The starting design was a 90-residue minibinder, modelled with its fourth strand lying along a strand of its target, a bacterial FAS1-like dehydratase domain-containing protein. All structures and binding effects described here were predicted by computation, and none was measured in a laboratory.

Target sequence: MATELEYDRSLYGIEHEAGPFEVTESQIQAFSRGIAETNPIYTDAAAAKSQGFQDIVAPPTFCTIMVHRVSLPDIGLKFGGKPVTGGMHAGQRVQARAPITAGDQLTASSHLKEVYPKTGRTGTMVFIVWETTFRNQDGTVVADVQESFIRRG

Starting design: SISLENYEGPGEEALRFLSNDGKSSLSVYLNRDPPEGKVYLNVLQNYIDEDWSVVSEWIATLGPVKTIEEAEELVKKEFPDYKLLEVLYQ

The predicted pose of the binder on its target:
């Protein structure tokens, strides 16, 4: 039952900082190519500048790859008294807040959002949700990303 | 039929499906863990929610499967409102 789930609850309310991470034109171009994005502002710096942007613009989902640069602490998860090992990245929720352009320096601030079990046909899984806010060099929030990770109980 | 006998990882997207209403898609990833084990499918649903957030969310693990054709059939059975869009695994 749900009462067997143990982890480091002192992590709630703690922000974990990372960065700064430089956003480069080549990173944006690679990401845009990987998602088959064709809008010129996401592929061509001159096109982006002609539309009033400072440089090539990252697509709205760009921070789905930036979160991979953020190292998150182990929460010490146990289920039924037994350490839980193995798992996978279980998805993301990304909300774009402001444009990201090449030359930006992004900082990340992450916190543990929730930990919950979910029972399915293959047994019980534990979801671990982290929320990361990315800010640019001006302090402007550019994206919020929730990452979900599954661990098997 | 395309065999998965020699698939070794590291969690490759093999299939994409589109919902009949066009509002969501499935990304189907191969998973073999442990390395000597069987191949399973991790199914992530992609959509835009009511707050305009872009979401990719695990919704199922299916399998085991031995071929891409078996994977296609299993996903179609589990998610009948989706149609195969693309086979990415060769």
């Amino acid at each position: 039952m749900a009462t067997e789930l143990e982890y480091d609850r002192s992590l709630y309310g703690i922000e974990h900082e990372a960065g700064p991470f430089e956003v480069t034109e080549s990173q944006i171009q690679a990401f845009s190519r990987g998602i088959a994005e064709t809008n010129p502002i996401y592929t061509d710096a001159a096109a982006a500048k002609s539309q009033g942007f400072q440089d090539i613009v990252a697509p709205p989902t760009f921070c789905t790859i930036m979160v991979h640069r953020v190292s998150l602490p182990d929460i010490g998860l146990k289920f039924g008294g037994k350490p839980v090992t193995g798992g996978m990245h279980a998805g993301q929720r990304v909300q774009a807040r402001a444009p990201i352009t090449a030359g930006d320096q992004l900082t990340a601030s992450s916190h543990l959002k929730e930990v919950y079990p979910k029972t399915g046909r293959t047994g019980t899984m534990v979801f671990i949700v982290w929320e990361t806010t990315f800010r640019n060099q001006d302090g402007t929030v550019v994206a919020d990303v929730q990452e979900s990770f599954i661990r098997r109980g | 039929s395309i065999s998965l006998e020699n698939y070794e990882g590291p969690g490759e997207e093999a299939l994409r499906f589109l919902s009949n209403d066009g509002k969501s898609s499935l990304s189907v990833y191969l998973n073999r863990d442990p390395p000597e084990g069987k191949v399973y499918l991790n199914v992530l649903q992609n959509y835009i929610d009511e707050d305009w957030s872009v979401v990719s969310e695990w919704i199922a693990t299916l399998g085991p499967v031995k071929t891409i054709e078996e994977a296609e059939e299993l996903v179609k059975k589990e998610f009948p409102d989706y149609k195969l869009l693309e086979v990415l695994y060769q």

Backbone hydrogen bonds joined binder Val54, Ser56 and Trp58 to target Val94, Gln92 and Ala90, respectively. At one end of this pairing, binder Trp58 lay in a nonpolar patch formed by target Met88, Ala90, Met125, Phe127 and Ile150. Toward the other end, target Arg93 formed a salt bridge with binder Asp49 and touched binder Ser53 and Val55, while binder Asp51 made a backbone hydrogen bond to target Gln95. Elsewhere, binder Asn42 rested on target Met88, and binder Glu78 paired with target Arg121.

## Variant 1: Ser53Trp

Ser53, on the binder's fourth strand, lay against target Arg93 and was replaced with the much larger tryptophan. The substitution was predicted to be harmless but no real help, so the starting sequence remained the working design.

The tryptophan touched target Arg93, Val94, Gln95, Asp144 and Gln146 and hydrogen-bonded to Gln95. Farther along the strand, however, binder Trp58 lost contact with target Phe127. The gain at one end of the strand may have been offset by a poorer fit at the other.

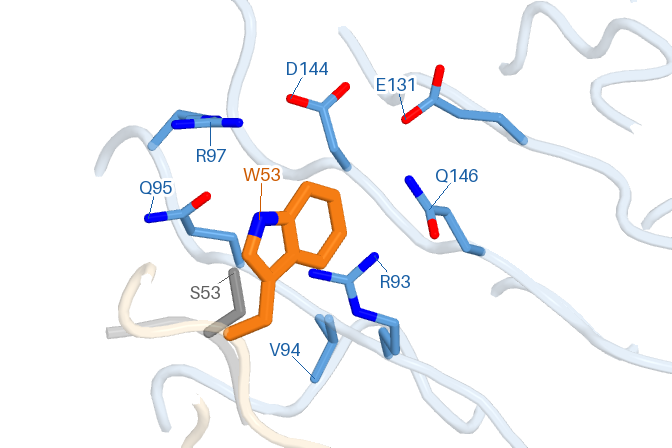
Ser53Trp near target Arg93, Gln95, Asp144 and Gln146, with the old side chain in gray, the new one in orange and target residues in blue. Throughout, dashed lines are the polar contacts of just the one model drawn; the text follows the consensus of the predictions, so the two can differ.

## Variant 2: Ser53Asp

The same serine beside target Arg93 was changed to a negatively charged aspartate. This was predicted to impair binding severely, and the serine stayed.

The variant could not be placed reliably on the target, so no contacts were available to explain the result. An acid next to an arginine might look attractive, but aspartate is a poor strand former, and it may also have crowded more negative charge near binder Asp49 and Asp51.

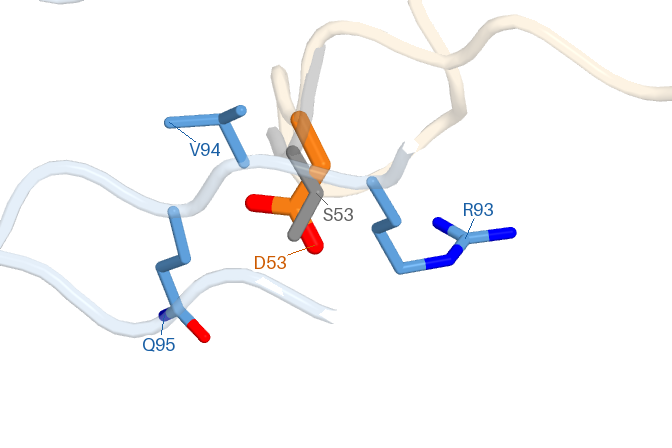
Ser53Asp shown with target Arg93, Val94 and Gln95.

## Variant 3: Ser53Ala

Alanine at binder position 53 removed just the hydroxyl from the side chain touching target Arg93. The change was predicted to be helpful and entered the working design.

Ala53 contacted both Arg93 and Gln95 of the target, and binder Asp51 gained a salt bridge with Arg93. A small nonpolar group probably let these neighbours settle together, without the bulk of tryptophan or the charge of aspartate.

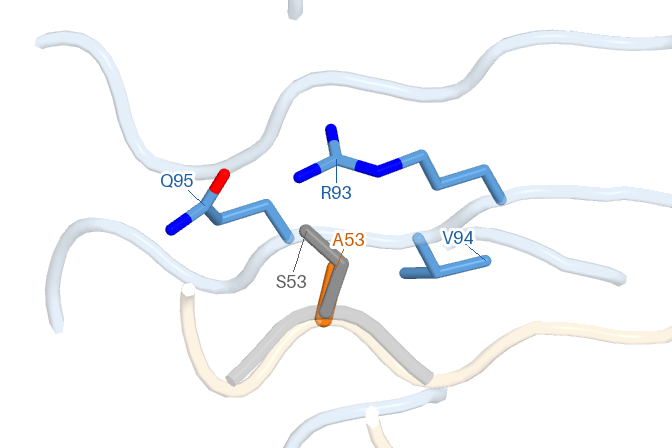
Ser53Ala beside target Arg93, Val94 and Gln95.

## Variant 4: Asp51Leu

Asp51, in the loop ahead of the binder's fourth strand, now had a salt bridge to target Arg93 as well as its backbone hydrogen bond to target Gln95. Replacing it with leucine was predicted to be very harmful, and the working design kept the aspartate.

No dependable bound arrangement emerged. Leucine resembles aspartate in shape but cannot pair with arginine, and a hydrophobic side chain may also have suited this loop poorly.

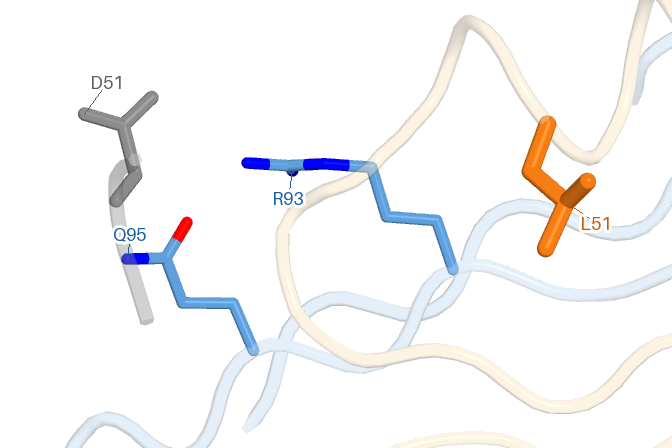
Asp51Leu with target Arg93 and Gln95, the variant being superimposed on the earlier design's pose.

## Variant 5: Asp51Arg

Arginine reversed the charge of binder Asp51, the partner of target Arg93 and Gln95. Binding was predicted to be impaired, and the substitution was set aside.

The backbone hydrogen bond to Gln95 survived, but the salt bridge was gone, which probably accounted for the loss. Charge alone could not explain why leucine had fared worse still. The loop may have tolerated a polar residue of the opposite charge more readily than a hydrophobic one.

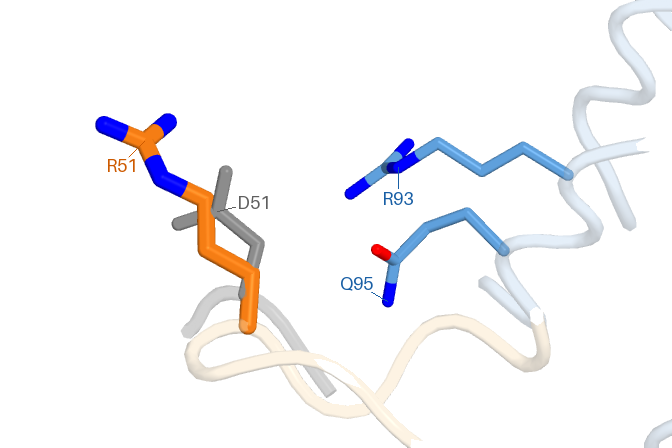
Asp51Arg next to target Arg93 and Gln95.

## Variant 6: Asn31Glu

Asn31, on the binder's second strand, had no consistent contact with the target. Glutamate in its place was predicted to improve binding and was carried forward with Ala53.

Glu31 formed a salt bridge with target Arg152, which also gained a hydrogen bond from binder Asn42. Meanwhile, binder Trp58 traded its contact with target Met88 for one with target Lys118. The likely benefit was that the longer, acidic side chain could reach Arg152 and hold it against the binder.

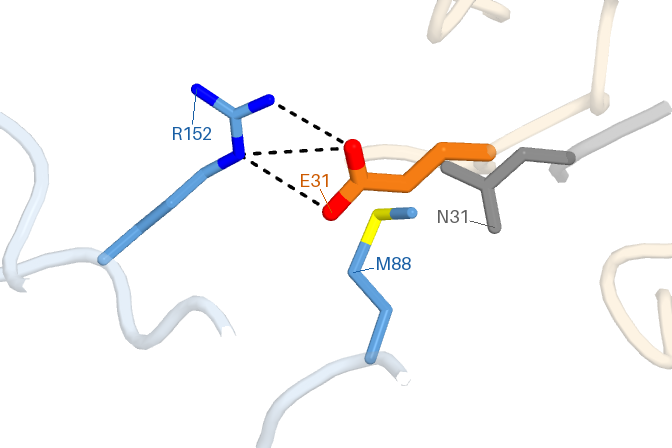
Asn31Glu shown with target Met88 and Arg152.

## Variant 7: Trp58Phe

Binder Trp58 sat among target Ala90, Lys118, Met125, Phe127 and Ile150, and was exchanged for the smaller aromatic phenylalanine. The predicted effect was neutral, so tryptophan was retained.

Phe58 no longer reached Lys118, but it preserved the backbone hydrogen bond with Ala90 and the contacts with the nonpolar residues. A phenyl ring therefore seemed sufficient to cover the core of this patch.

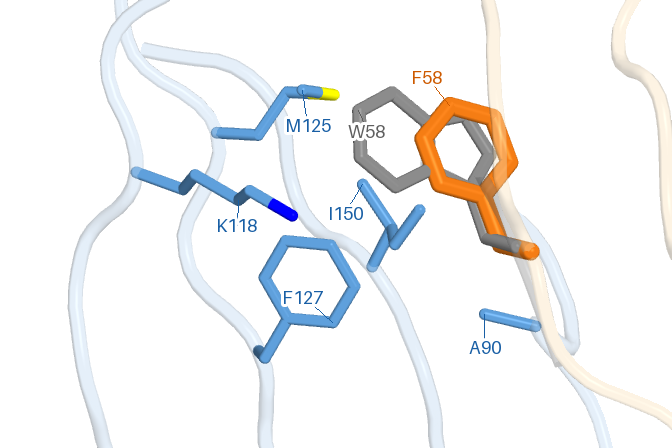
Trp58Phe among target Ala90, Lys118, Met125, Phe127 and Ile150.

## Variant 8: Asp49Asn

Asp49, on the binder's third strand, formed a salt bridge with target Arg93. Asparagine kept nearly the same shape while removing the charge. The substitution was predicted to be highly harmful and was not adopted.

The modelling gave no trustworthy placement for this binder. Because the two side chains are so close in size, the result suggested that the negative charge facing Arg93 was what mattered.

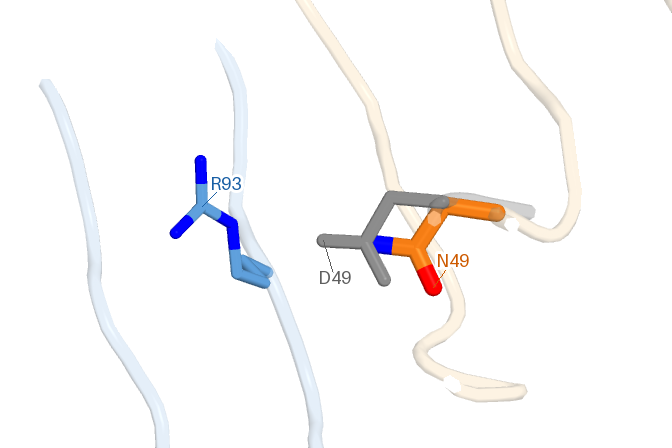
Asp49Asn alongside target Arg93.

## Variant 9: Asp33Ile

Asp33, on the binder's second strand, made no lasting contact with the target and was replaced by isoleucine. This was predicted to be helpful, and Ile33 joined Glu31 and Ala53 in the working design.

The isoleucine rested against target Thr122 and Arg152. The binder's Thr61 also gave up a hydrogen bond to Arg152 and made a backbone hydrogen bond to target Arg121. Isoleucine suits strands, and it probably offered a useful nonpolar surface to the threonine methyl group and the aliphatic stem of Arg152.

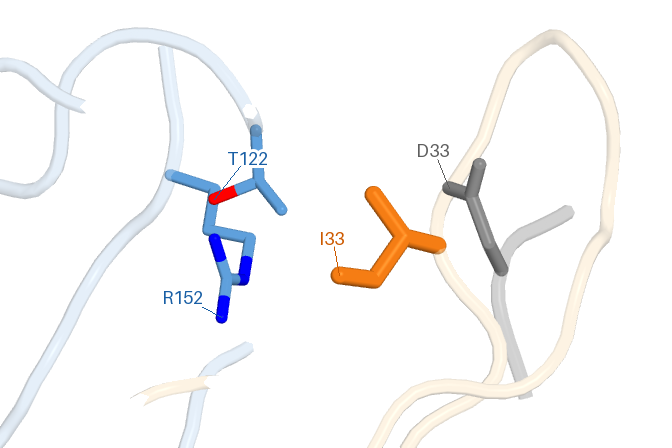
Asp33Ile beside target Thr122 and Arg152.

## Variant 10: Glu8Gln

Glu8 lay in a binder loop with no regular target partner, and glutamine removed its charge. Predicted binding was essentially unchanged, and the working design stayed as it was.

Gln8 did not engage the target either. The contact of binder Trp58 with target Lys118 disappeared, as did the hydrogen bond from binder Thr61 to target Arg121, suggesting that neither contributed much.

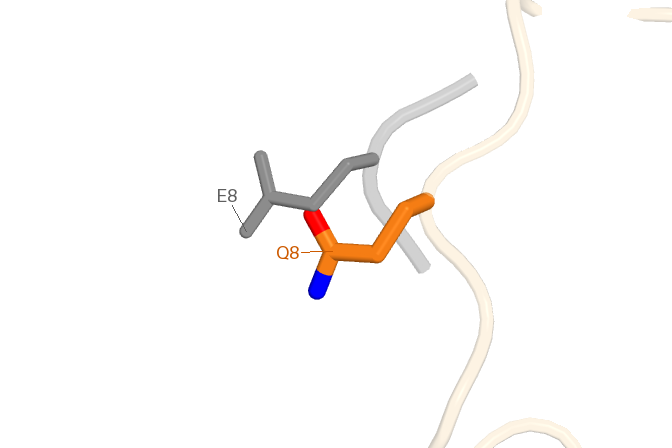
Glu8Gln on the binder, with no target residue near enough to be drawn.

## Variant 11: Ala53Ser

Binder Ala53, which touched target Arg93 and Gln95, was returned to serine, this time with Glu31 and Ile33 present. The reversal was predicted to impair binding, so alanine stayed.

Serine touched only Arg93, and binder Asp51 lost its salt bridge to that residue. This mirrored variant 3 and supported the idea that alanine helped partly through its effect on the neighbouring charge pair.

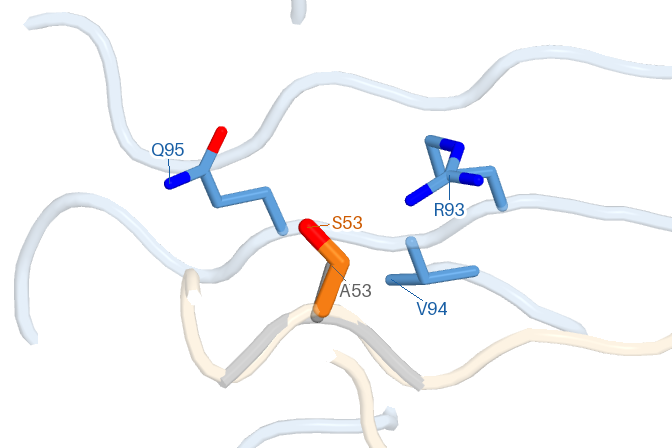
Ala53Ser near target Arg93, Val94 and Gln95.

## Variant 12: Asp49Tyr

A bulky, uncharged tyrosine replaced binder Asp49, a salt-bridge partner of target Arg93. The prediction was for a large impairment of binding, and the variant was dropped.

Tyr49 found no stable contact with the target. In addition, binder Asp51 lost its links to target Arg93 and Gln95, and binder Ala53 came away from Arg93. Together with the asparagine result, this suggested that the charge of Asp49 organised this whole end of the interface.

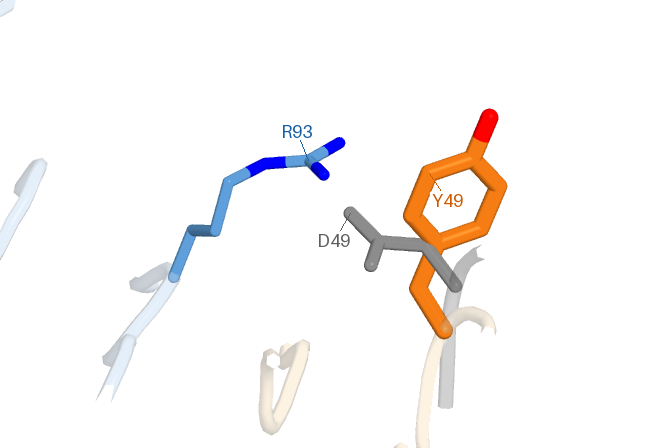
Asp49Tyr shown with target Arg93.

## Variant 13: Tyr89Phe

Tyr89, in a loop at the binder's C-terminal end, had no persistent target contact. Removing its hydroxyl by substituting phenylalanine was predicted to be harmless, but it offered no gain and was not carried forward.

Phe89 likewise stayed out of the interface. The backbone hydrogen bond to target Arg121 shifted from binder Thr61 to binder Gly63, apparently an even exchange.

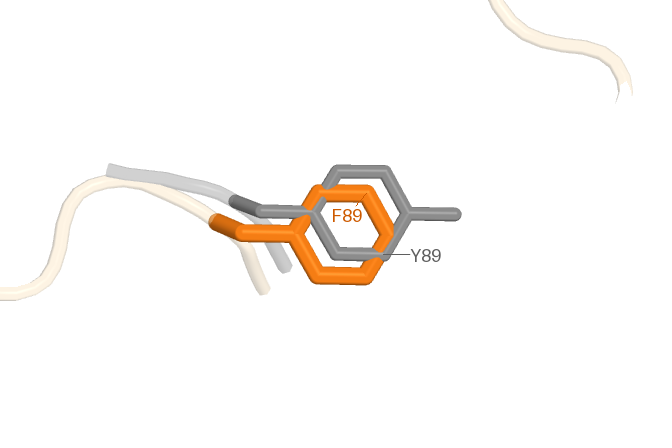
Tyr89Phe on the binder, too far from the target for any of its residues to appear.

## Variant 14: Leu44Tyr

Leu44, on the binder's third strand, lay against target Ala90 and was enlarged to tyrosine. The substitution was predicted to be harmful, and leucine was kept.

Tyr44 still touched Ala90 and added a hydrogen bond to the backbone of target His89, while binder Trp58 regained target Met88. However, binder Glu31 lost both its salt bridge and its packing with target Arg152, and binder Ile33 parted from target Thr122. The larger ring may have pushed the second strand away from the target, costing more than the local contacts gained.

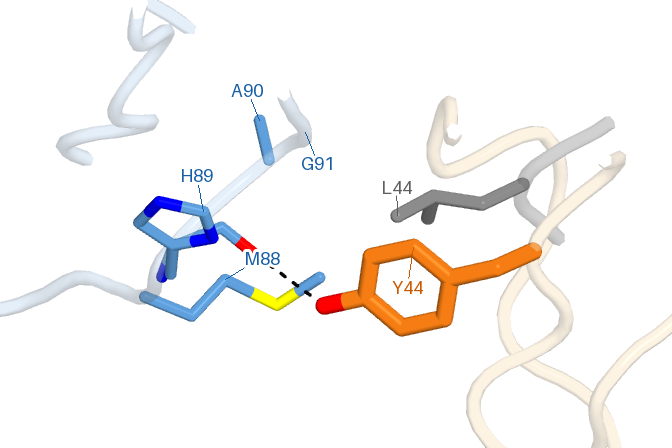
Leu44Tyr near target Met88, His89, Ala90 and Gly91.

## Variant 15: Val55Gln

Val55, on the binder's fourth strand, rested against target Arg93. Changing it to the longer, polar glutamine was predicted to impair binding, and the working design retained valine.

Gln55 still touched Arg93, so the contacts did not explain the difference. Valine's strong preference for strands may have helped keep the pairing strand in shape.

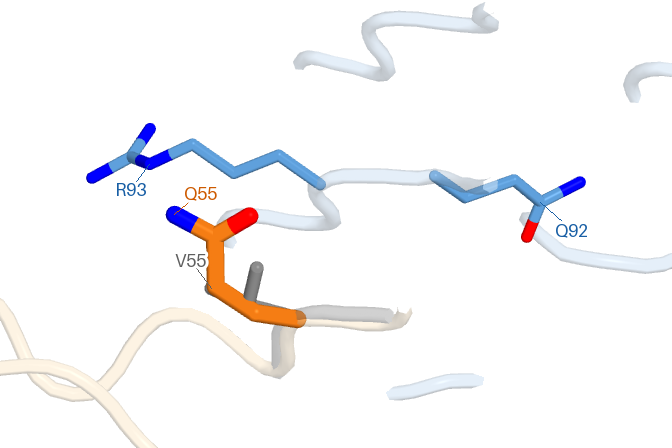
Val55Gln beside target Gln92 and Arg93.

## The final design and what the target favors

The best design overall was variant 9, which carried Asn31Glu, Asp33Ile and Ser53Ala. Together these were predicted to improve binding greatly over the start, and the interface was modelled with confidence.

Final design: SISLENYEGPGEEALRFLSNDGKSSLSVYLERIPPEGKVYLNVLQNYIDEDWAVVSEWIATLGPVKTIEEAEELVKKEFPDYKLLEVLYQ

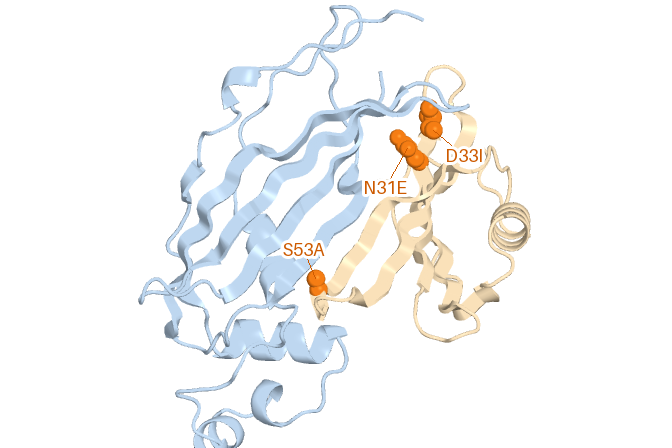
The whole final complex, with the target in pale blue, the binder in pale orange and the side chains that differ from the start as orange spheres.

The predictions favored a binder that paired the backbone of positions 54, 56 and 58 with the target strand running from Ala90 to Val94. Binder position 58 covered the adjoining nonpolar patch about equally well with tryptophan or phenylalanine. Near target Arg152 and Thr122, the preferred binder residues were an acidic glutamate at 31 and a branched, nonpolar isoleucine at 33.

The most sensitive region surrounded target Arg93, where the predictions favored aspartates at binder positions 49 and 51, a small alanine at 53 and valine at 55. They argued against removing either negative charge, adding another at 53, or putting glutamine at 55. Extra bulk brought no predicted benefit where it displaced existing contacts: tryptophan at 53 only matched serine, and position 44 was better served by leucine than by tyrosine.